Engineer: The target is an Rrf2 family transcriptional regulator from Enterobacteriaceae.

Target sequence: MMKDNSGSQRASVAVMVMIKFVKQYTGKPISLRQLSKETVSLSYLEQIFRYLRESSLVKATRGPGGGYIPTKENYSVGDIVRAMKCSGLYTQHVILAALDNISLTSLQEDTNYQLSAIE

Starting minibinder sequence: MSEEEFLKEFKPKLKEVLGDEAGDDAIDFFLKLFFELIKINPKAYEILKKNKEKMKKEVEKRKQ

The predicted pose of the binder on its target:
Amino acid sequence: MMKDNSGSQRASVAVMVMIKFVKQYTGKPISLRQLSKETVSLSYLEQIFRYLRESSLVKATRGPGGGYIPTKENYSVGDIVRAMKCSGLYTQHVILAALDNISLTSLQEDTNYQLSAIE
Amino acid sequence: MSEEEFLKEFKPKLKEVLGDEAGDDAIDFFLKLFFELIKINPKAYEILKKNKEKMKKEVEKRKQ
């Protein structure tokens, strides 16, 4: 049954983080320190954003106010799961196809208020 | 509801739809992910139900 829970946990945290990231984005880069105030530790965000950057889902920027910007207007849960380098068993075609149909926008309705309830 | 209780309730339903197209570990991953998404936004529960139907259609396409 359970072999490695880190993949599903990382994916769920990454989805929550990306919901918050996209919601906060107004055209200016968002630093991980800013994002960590309302999500998870800076160390964990660095891991997540390394994966997101390697998959071209976000782009790092330099200079004053440096941070990250999104590369897409819309993300699916499938996008995030692929980026988190989950095992091949977790990324079977039928599972990814189902997750591709779930937009982060569809999950945003209460994200500004609901993210404070994550432990 | 605990994660264990959630999996016990929904895993058989998902196995019925998916048959051999997804292994036990993949179904566990999917349900554990949805368990967390429901905590973020309860609307995800309705999304899970719609996803089950879409999975059924995807499986039927792959069999044809």
């Amino acid at each position: 049954m359970m072999k490695d829970n880190s993949g599903s946990q990382r994916a769920s945290v990454a989805v929550m983080v990306m919901i918050k990231f996209v919601k906060q984005y107004t055209g200016k880069p968002i630093s991980l320190r800013q994002l960590s105030k309302e999500t998870v530790s800076l160390s964990y965000l660095e891991q997540i954003f390394r994966y997101l950057r390697e998959s071209s889902l976000v782009k790092a920027t330099r200079g004053p106010g440096g941070g990250y910007i999104p590369t897409k207007e819309n993300y699916s849960v499938g996008d995030i799961v692929r980026a988190m380098k989950c095992s091949g068993l977790y990324t079977q075609h039928v599972i990814l196809a189902a997750l591709d149909n779930i937009s982060l926008t569809s999950l945003q309705e209460d994200t500004n208020y609901q993210l404070s309830a994550i432990e | 509801m605990s994660e264990e209780e959630f999996l016990k309730e929904f895993k058989p339903k998902l196995k019925e739809v998916l048959g051999d197209e997804a292994g036990d570990d993949a179904i566990d991953f999917f349900l554990k992910l949805f368990f967390e998404l429901i905590k973020i936004n309860p609307k995800a529960y309705e999304i899970l139900k719609k996803n089950k139907e879409k999975m059924k259609k995807e499986v039927e396409k792959r069999k044809q």

Analyst: All structures and binding outcomes here are computed, and none has been measured experimentally.

Engineer: Does the first trial, A22F with F29E, improve predicted binding?

Analyst: No, it is a predicted regression. Binder F29 lies against target G7, S8, A11, V81, C86 and Y90. Glutamate hydrogen-bonds to S8 but gives up most of that patch, probably a poor trade. Binder F22 meets target Q92 and V94 instead of I95, and the pose shifts, so either substitution could be responsible.

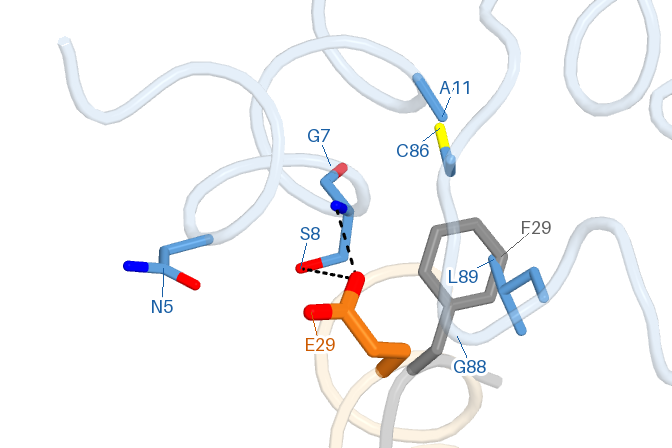
F29E near target S8, A11 and C86, with the old side chain gray, the new one orange and target residues blue. Only one of the repeated predictions is pictured each time, with dashes for its possible hydrogen bonds; only those that persist from model to model count as bonds in the text.

Engineer: Do A26G and K43R compromise predicted recognition?

Analyst: No, modelled recognition is unaffected. Glycine weakens the contact binder A26 makes with target Q92, while R43 forms salt bridges with target E109 and D110. These effects may cancel, or both may be minor.

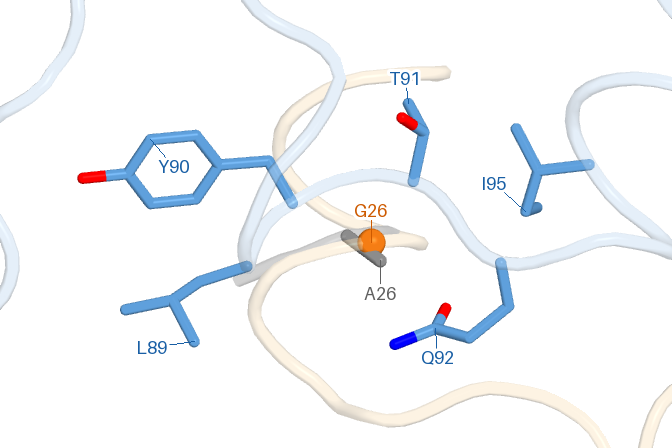
A26G beside target Q92 and I95.

Engineer: Could K32S give a tighter predicted hold?

Analyst: No, the computed hold stays similar. Binder K32 hydrogen-bonds to target N5, which the shorter serine only grazes, so that bond appears dispensable.

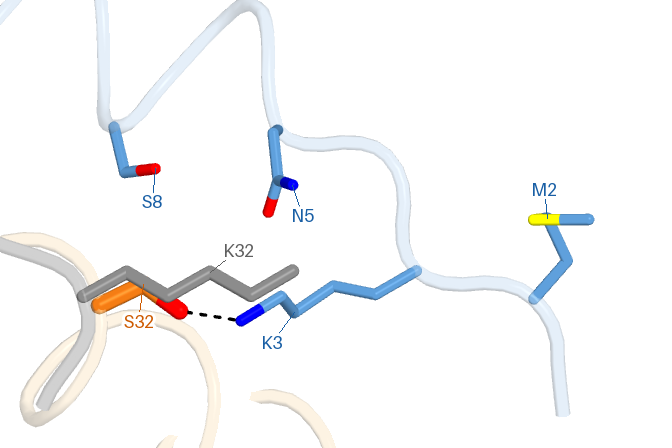
K32S near target N5 and S8.

Engineer: Is K43R alone a predicted improvement?

Analyst: No, modelled binding is neither better nor worse. Binder K43 has no stable contact, and arginine only brushes target S106, T111 and Y113. The earlier salt bridges do not recur, suggesting they are unreliable.

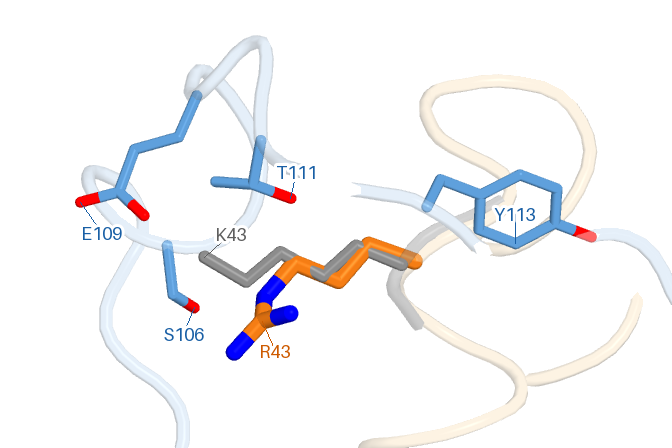
K43R near target S106, E109, T111 and Y113.

Engineer: Do L18Q and K43M harm predicted recognition?

Analyst: Yes, it is compromised in the model. Binder L18 rests against target V94, and polar glutamine nearly loses that hydrophobic contact. Position 43 has no lasting contact either way, making L18Q the likelier cause, though it is not isolated.

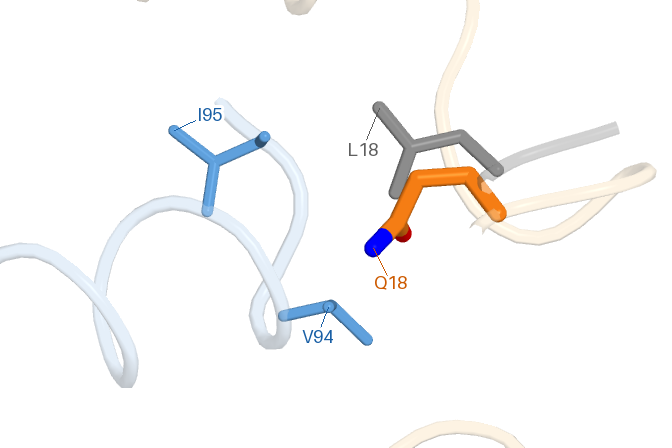
L18Q beside target V94 and I95.

Engineer: Could E21S tighten the modelled hold?

Analyst: No, the predicted hold is much the same. Both side chains at this binder loop position only skim target Q92 and V94, so there seems little to lose.

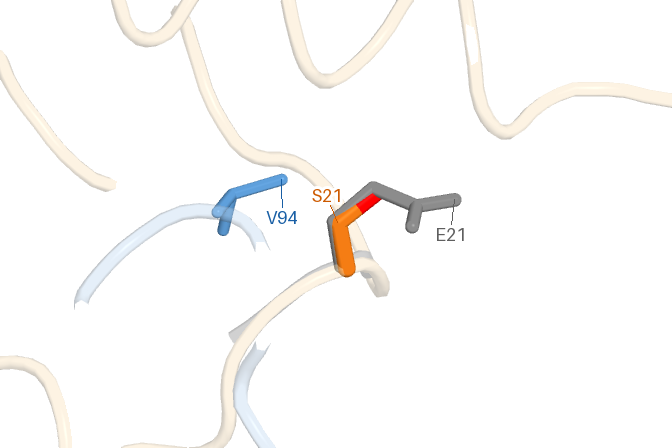
E21S near target V94.

Engineer: Does N41D represent an improvement in computed binding?

Analyst: No, a regression is predicted. Binder N41, in the loop after helix 2, hydrogen-bonds to the backbone of target L107. Aspartate lacks the amide donor and puts a negative charge near target E109. The lost bond and the repulsion probably both contribute.

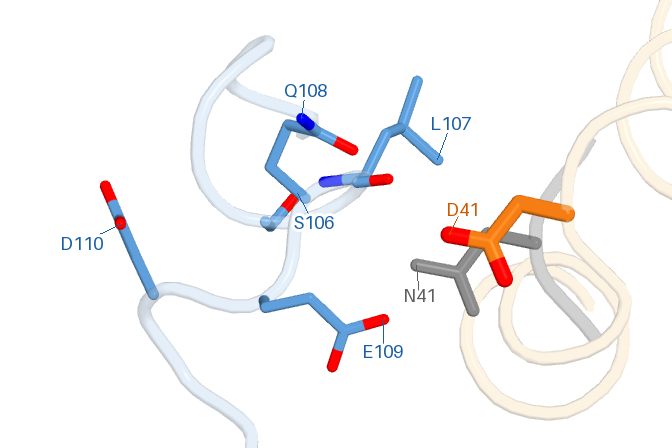
N41D beside target L107 and E109.

Engineer: Is modelled recognition compromised by I40L and E58L?

Analyst: No, it is predicted to be unaffected. Leucine at binder position 40 keeps the contact with target M16. Binder L58 loses glutamate's hydrogen bond to target H93 and most of its packing against V94 and A97, apparently tolerably. The starting design remains the current lead.

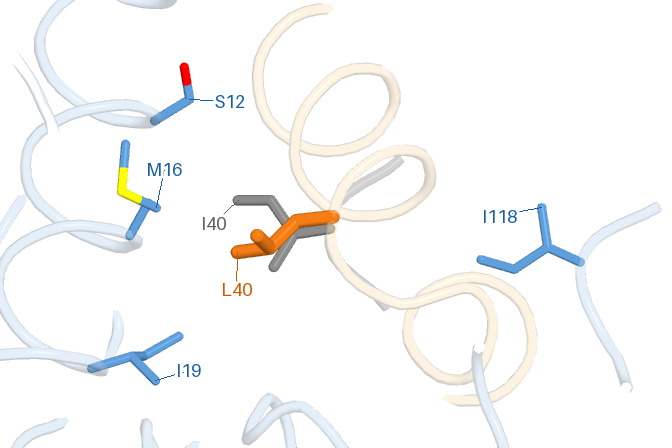
I40L near target S12, M16 and I19.

Engineer: Could G23T give the binder a firmer predicted grip?

Analyst: Yes, the computed grip is tighter, and this becomes the current lead. The backbone hydrogen bond from this binder loop position to target Q92 is present before and after, so contacts do not explain the gain. Threonine, less flexible than glycine, may steady the loop.

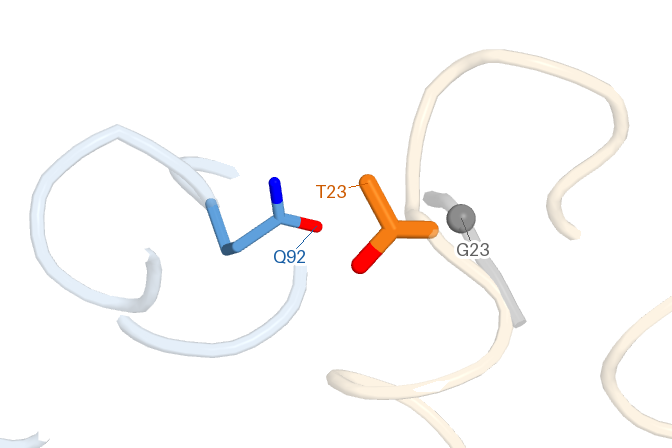
G23T beside target Q92.

Engineer: With T23 in place, do E36K and N41E improve predicted binding?

Analyst: No, modelled binding regresses. Binder K36 keeps the contact with target S12 and adds Q9. Binder E41 hydrogen-bonds to target T111 but loses asparagine's bonds to the S106 and L107 backbone. That echoes N41D and suggests an acid is a poor replacement, although E36K may contribute.

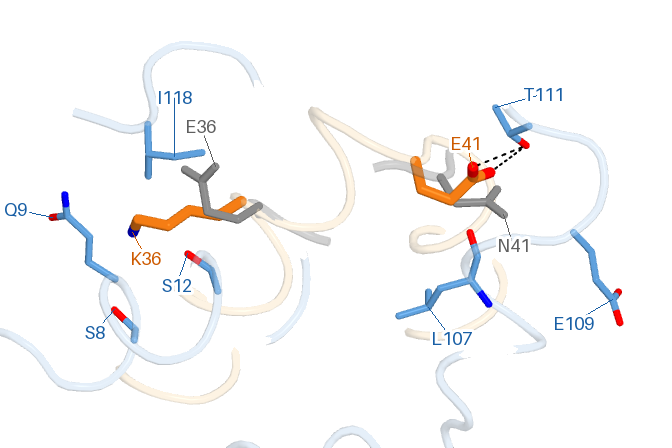
N41E and E36K near target Q9, S12, L107 and T111.

Engineer: Do L18E and F29I compromise computed recognition?

Analyst: Yes, predicted recognition suffers severely. Binder E18 still meets target V94, but sets a charge against a hydrophobic side chain. Binder I29 keeps target S8, C86 and L89 and adds G88, yet loses G7, A11 and V81, perhaps for lack of the ring's reach. Binder T23 also loses its bond to target Q92. The two substitutions' effects cannot be separated.

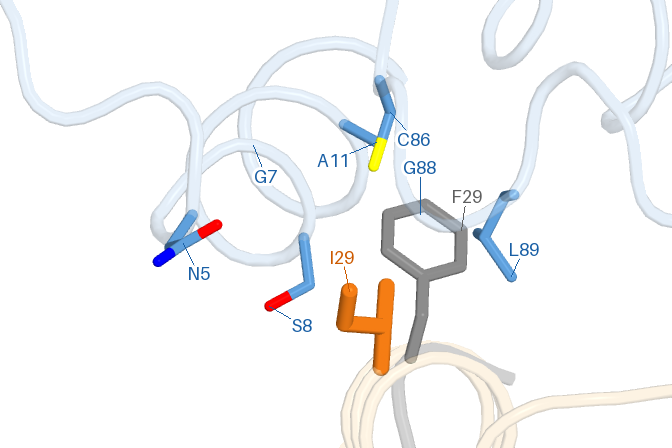
F29I near target S8, A11, C86 and L89.

Engineer: Could A22E with M55D strengthen the predicted hold?

Analyst: No, the modelled hold is far looser, and the binder cannot be placed reliably. In the current lead, binder A22 touches target I95, and M55 in helix 3 covers target V94, I95 and A98. Burying two acids against that hydrophobic surface is probably costly, but there are no dependable new contacts to confirm it.

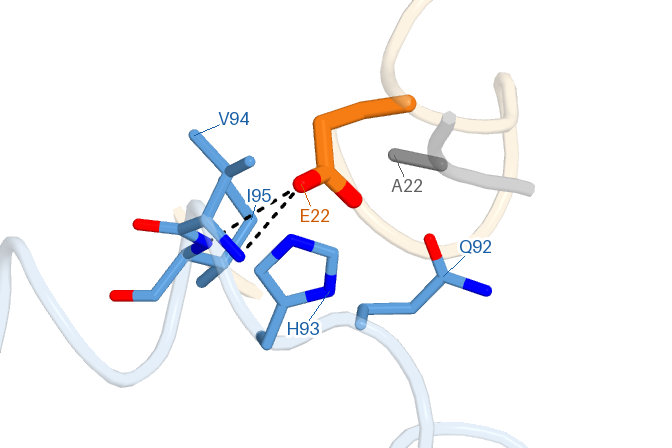
A22E near target Q92, V94 and I95.

Engineer: Is A26P with E58M a predicted improvement?

Analyst: No, computed binding is worse. Binder P26 still touches target Q92, and M58 contacts target A97 rather than V94. Binder T23 loses its bond to Q92, so proline may distort the nearby backbone, though the methionine cannot be ruled out.

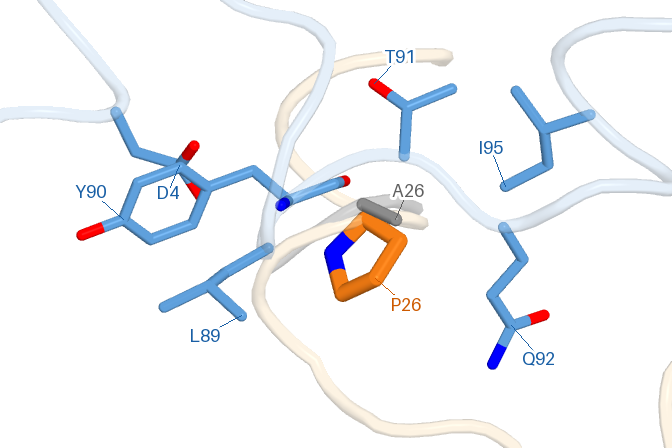
A26P beside target Q92 and I95.

Engineer: Do F30Y and K54D impair modelled recognition?

Analyst: No, predicted recognition improves, and both join T23 in the current lead. Binder Y30 keeps phenylalanine's aromatic packing against target I95 and L99, while position 54 only grazes target N101 with either side chain. The contacts reveal neither the reason nor which substitution matters.

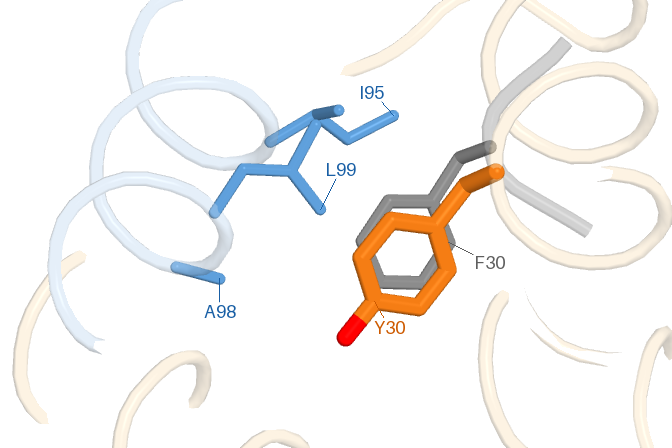
F30Y beside target I95, A98 and L99.

Engineer: Could I40A and K63R produce a tighter computed hold?

Analyst: Yes, a tighter hold is predicted, and both enter the current lead. Alanine at the end of binder helix 2 gives up most of the contact with target M16, and position 63 has no stable contact before or after. Binder K43, I47 and N51 gain packing against target E109, S106 and I102, respectively, while N41 loses some against target L107. Less bulk may let helix 3 settle closer, but neither substitution is isolated.

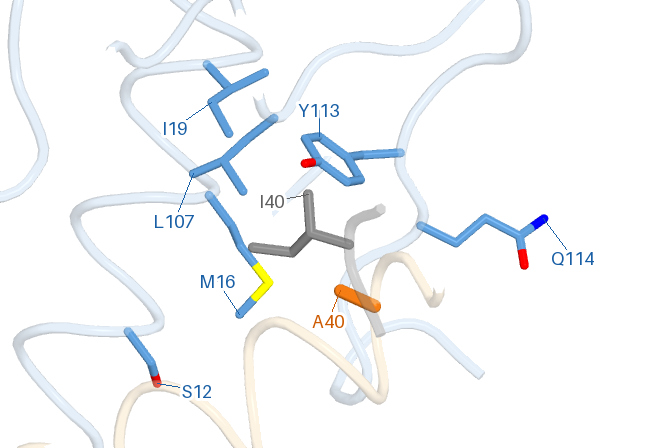
I40A near target M16, Y113 and Q114.

Engineer: Do L37Y and K39D improve predicted binding?

Analyst: No, they bring a large predicted regression, with no trustworthy placement of the binder. Binder L37 sits against target V15, where a larger, polar-tipped tyrosine may not fit. Binder K39 has no stable target contact, but reversing its charge could also matter.

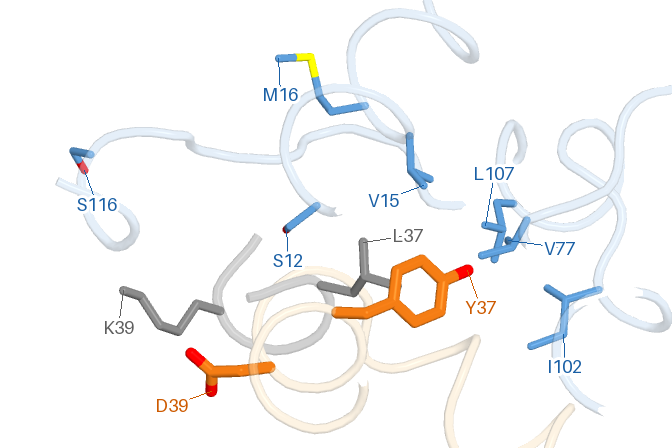
L37Y and K39D with target S12, V15, M16 and L107.

Engineer: Which design is best overall, and what does this target want?

Analyst: The best carries G23T, F30Y, I40A, K54D and K63R. It is predicted to bind far better than the starting design, with a confidently modelled interface.

Final sequence: MSEEEFLKEFKPKLKEVLGDEATDDAIDFYLKLFFELIKANPKAYEILKKNKEDMKKEVEKRRQ

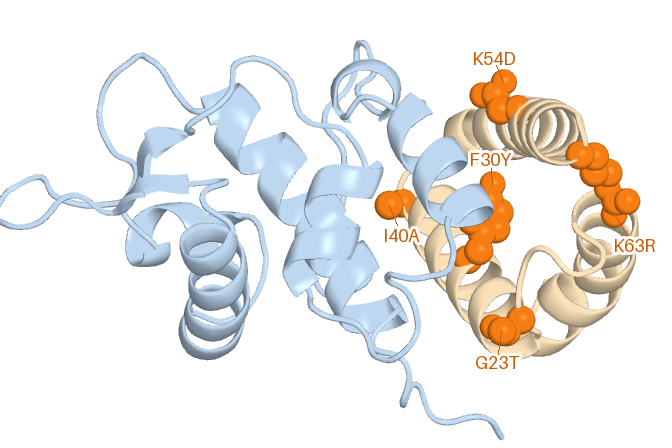
The final complex, with the target pale blue, the binder pale orange and side chains that differ from the start as orange spheres.

Analyst: The predictions favor a largely hydrophobic binder face, though many preferences come from paired substitutions. On helix 2, they favor aromatic F29 against target A11, V81 and C86, aromatic Y30 against target I95 and L99, and leucine at 37 against target V15. Binder L33 and F34, never varied, cover target L99 and I102. Nonpolar binder L18, small A22 and M55 surround target V94 and I95.

Around that core, the predictions favor threonine at binder position 23, with its backbone bonded to target Q92, and asparagine at 41, bonded to the target L107 backbone. Binder D54 hydrogen-bonds to target N101 in the final model. Alanine suffices at binder position 40, and 21, 32, 43 and 58 tolerate some change.

The clearest thing to avoid is an acid at binder position 41, near target E109. The predictions also argue against acids at 18, 22, 29 and 55 and, less directly, against glutamine at 18, phenylalanine at 22, proline at 26, isoleucine at 29 and tyrosine at 37.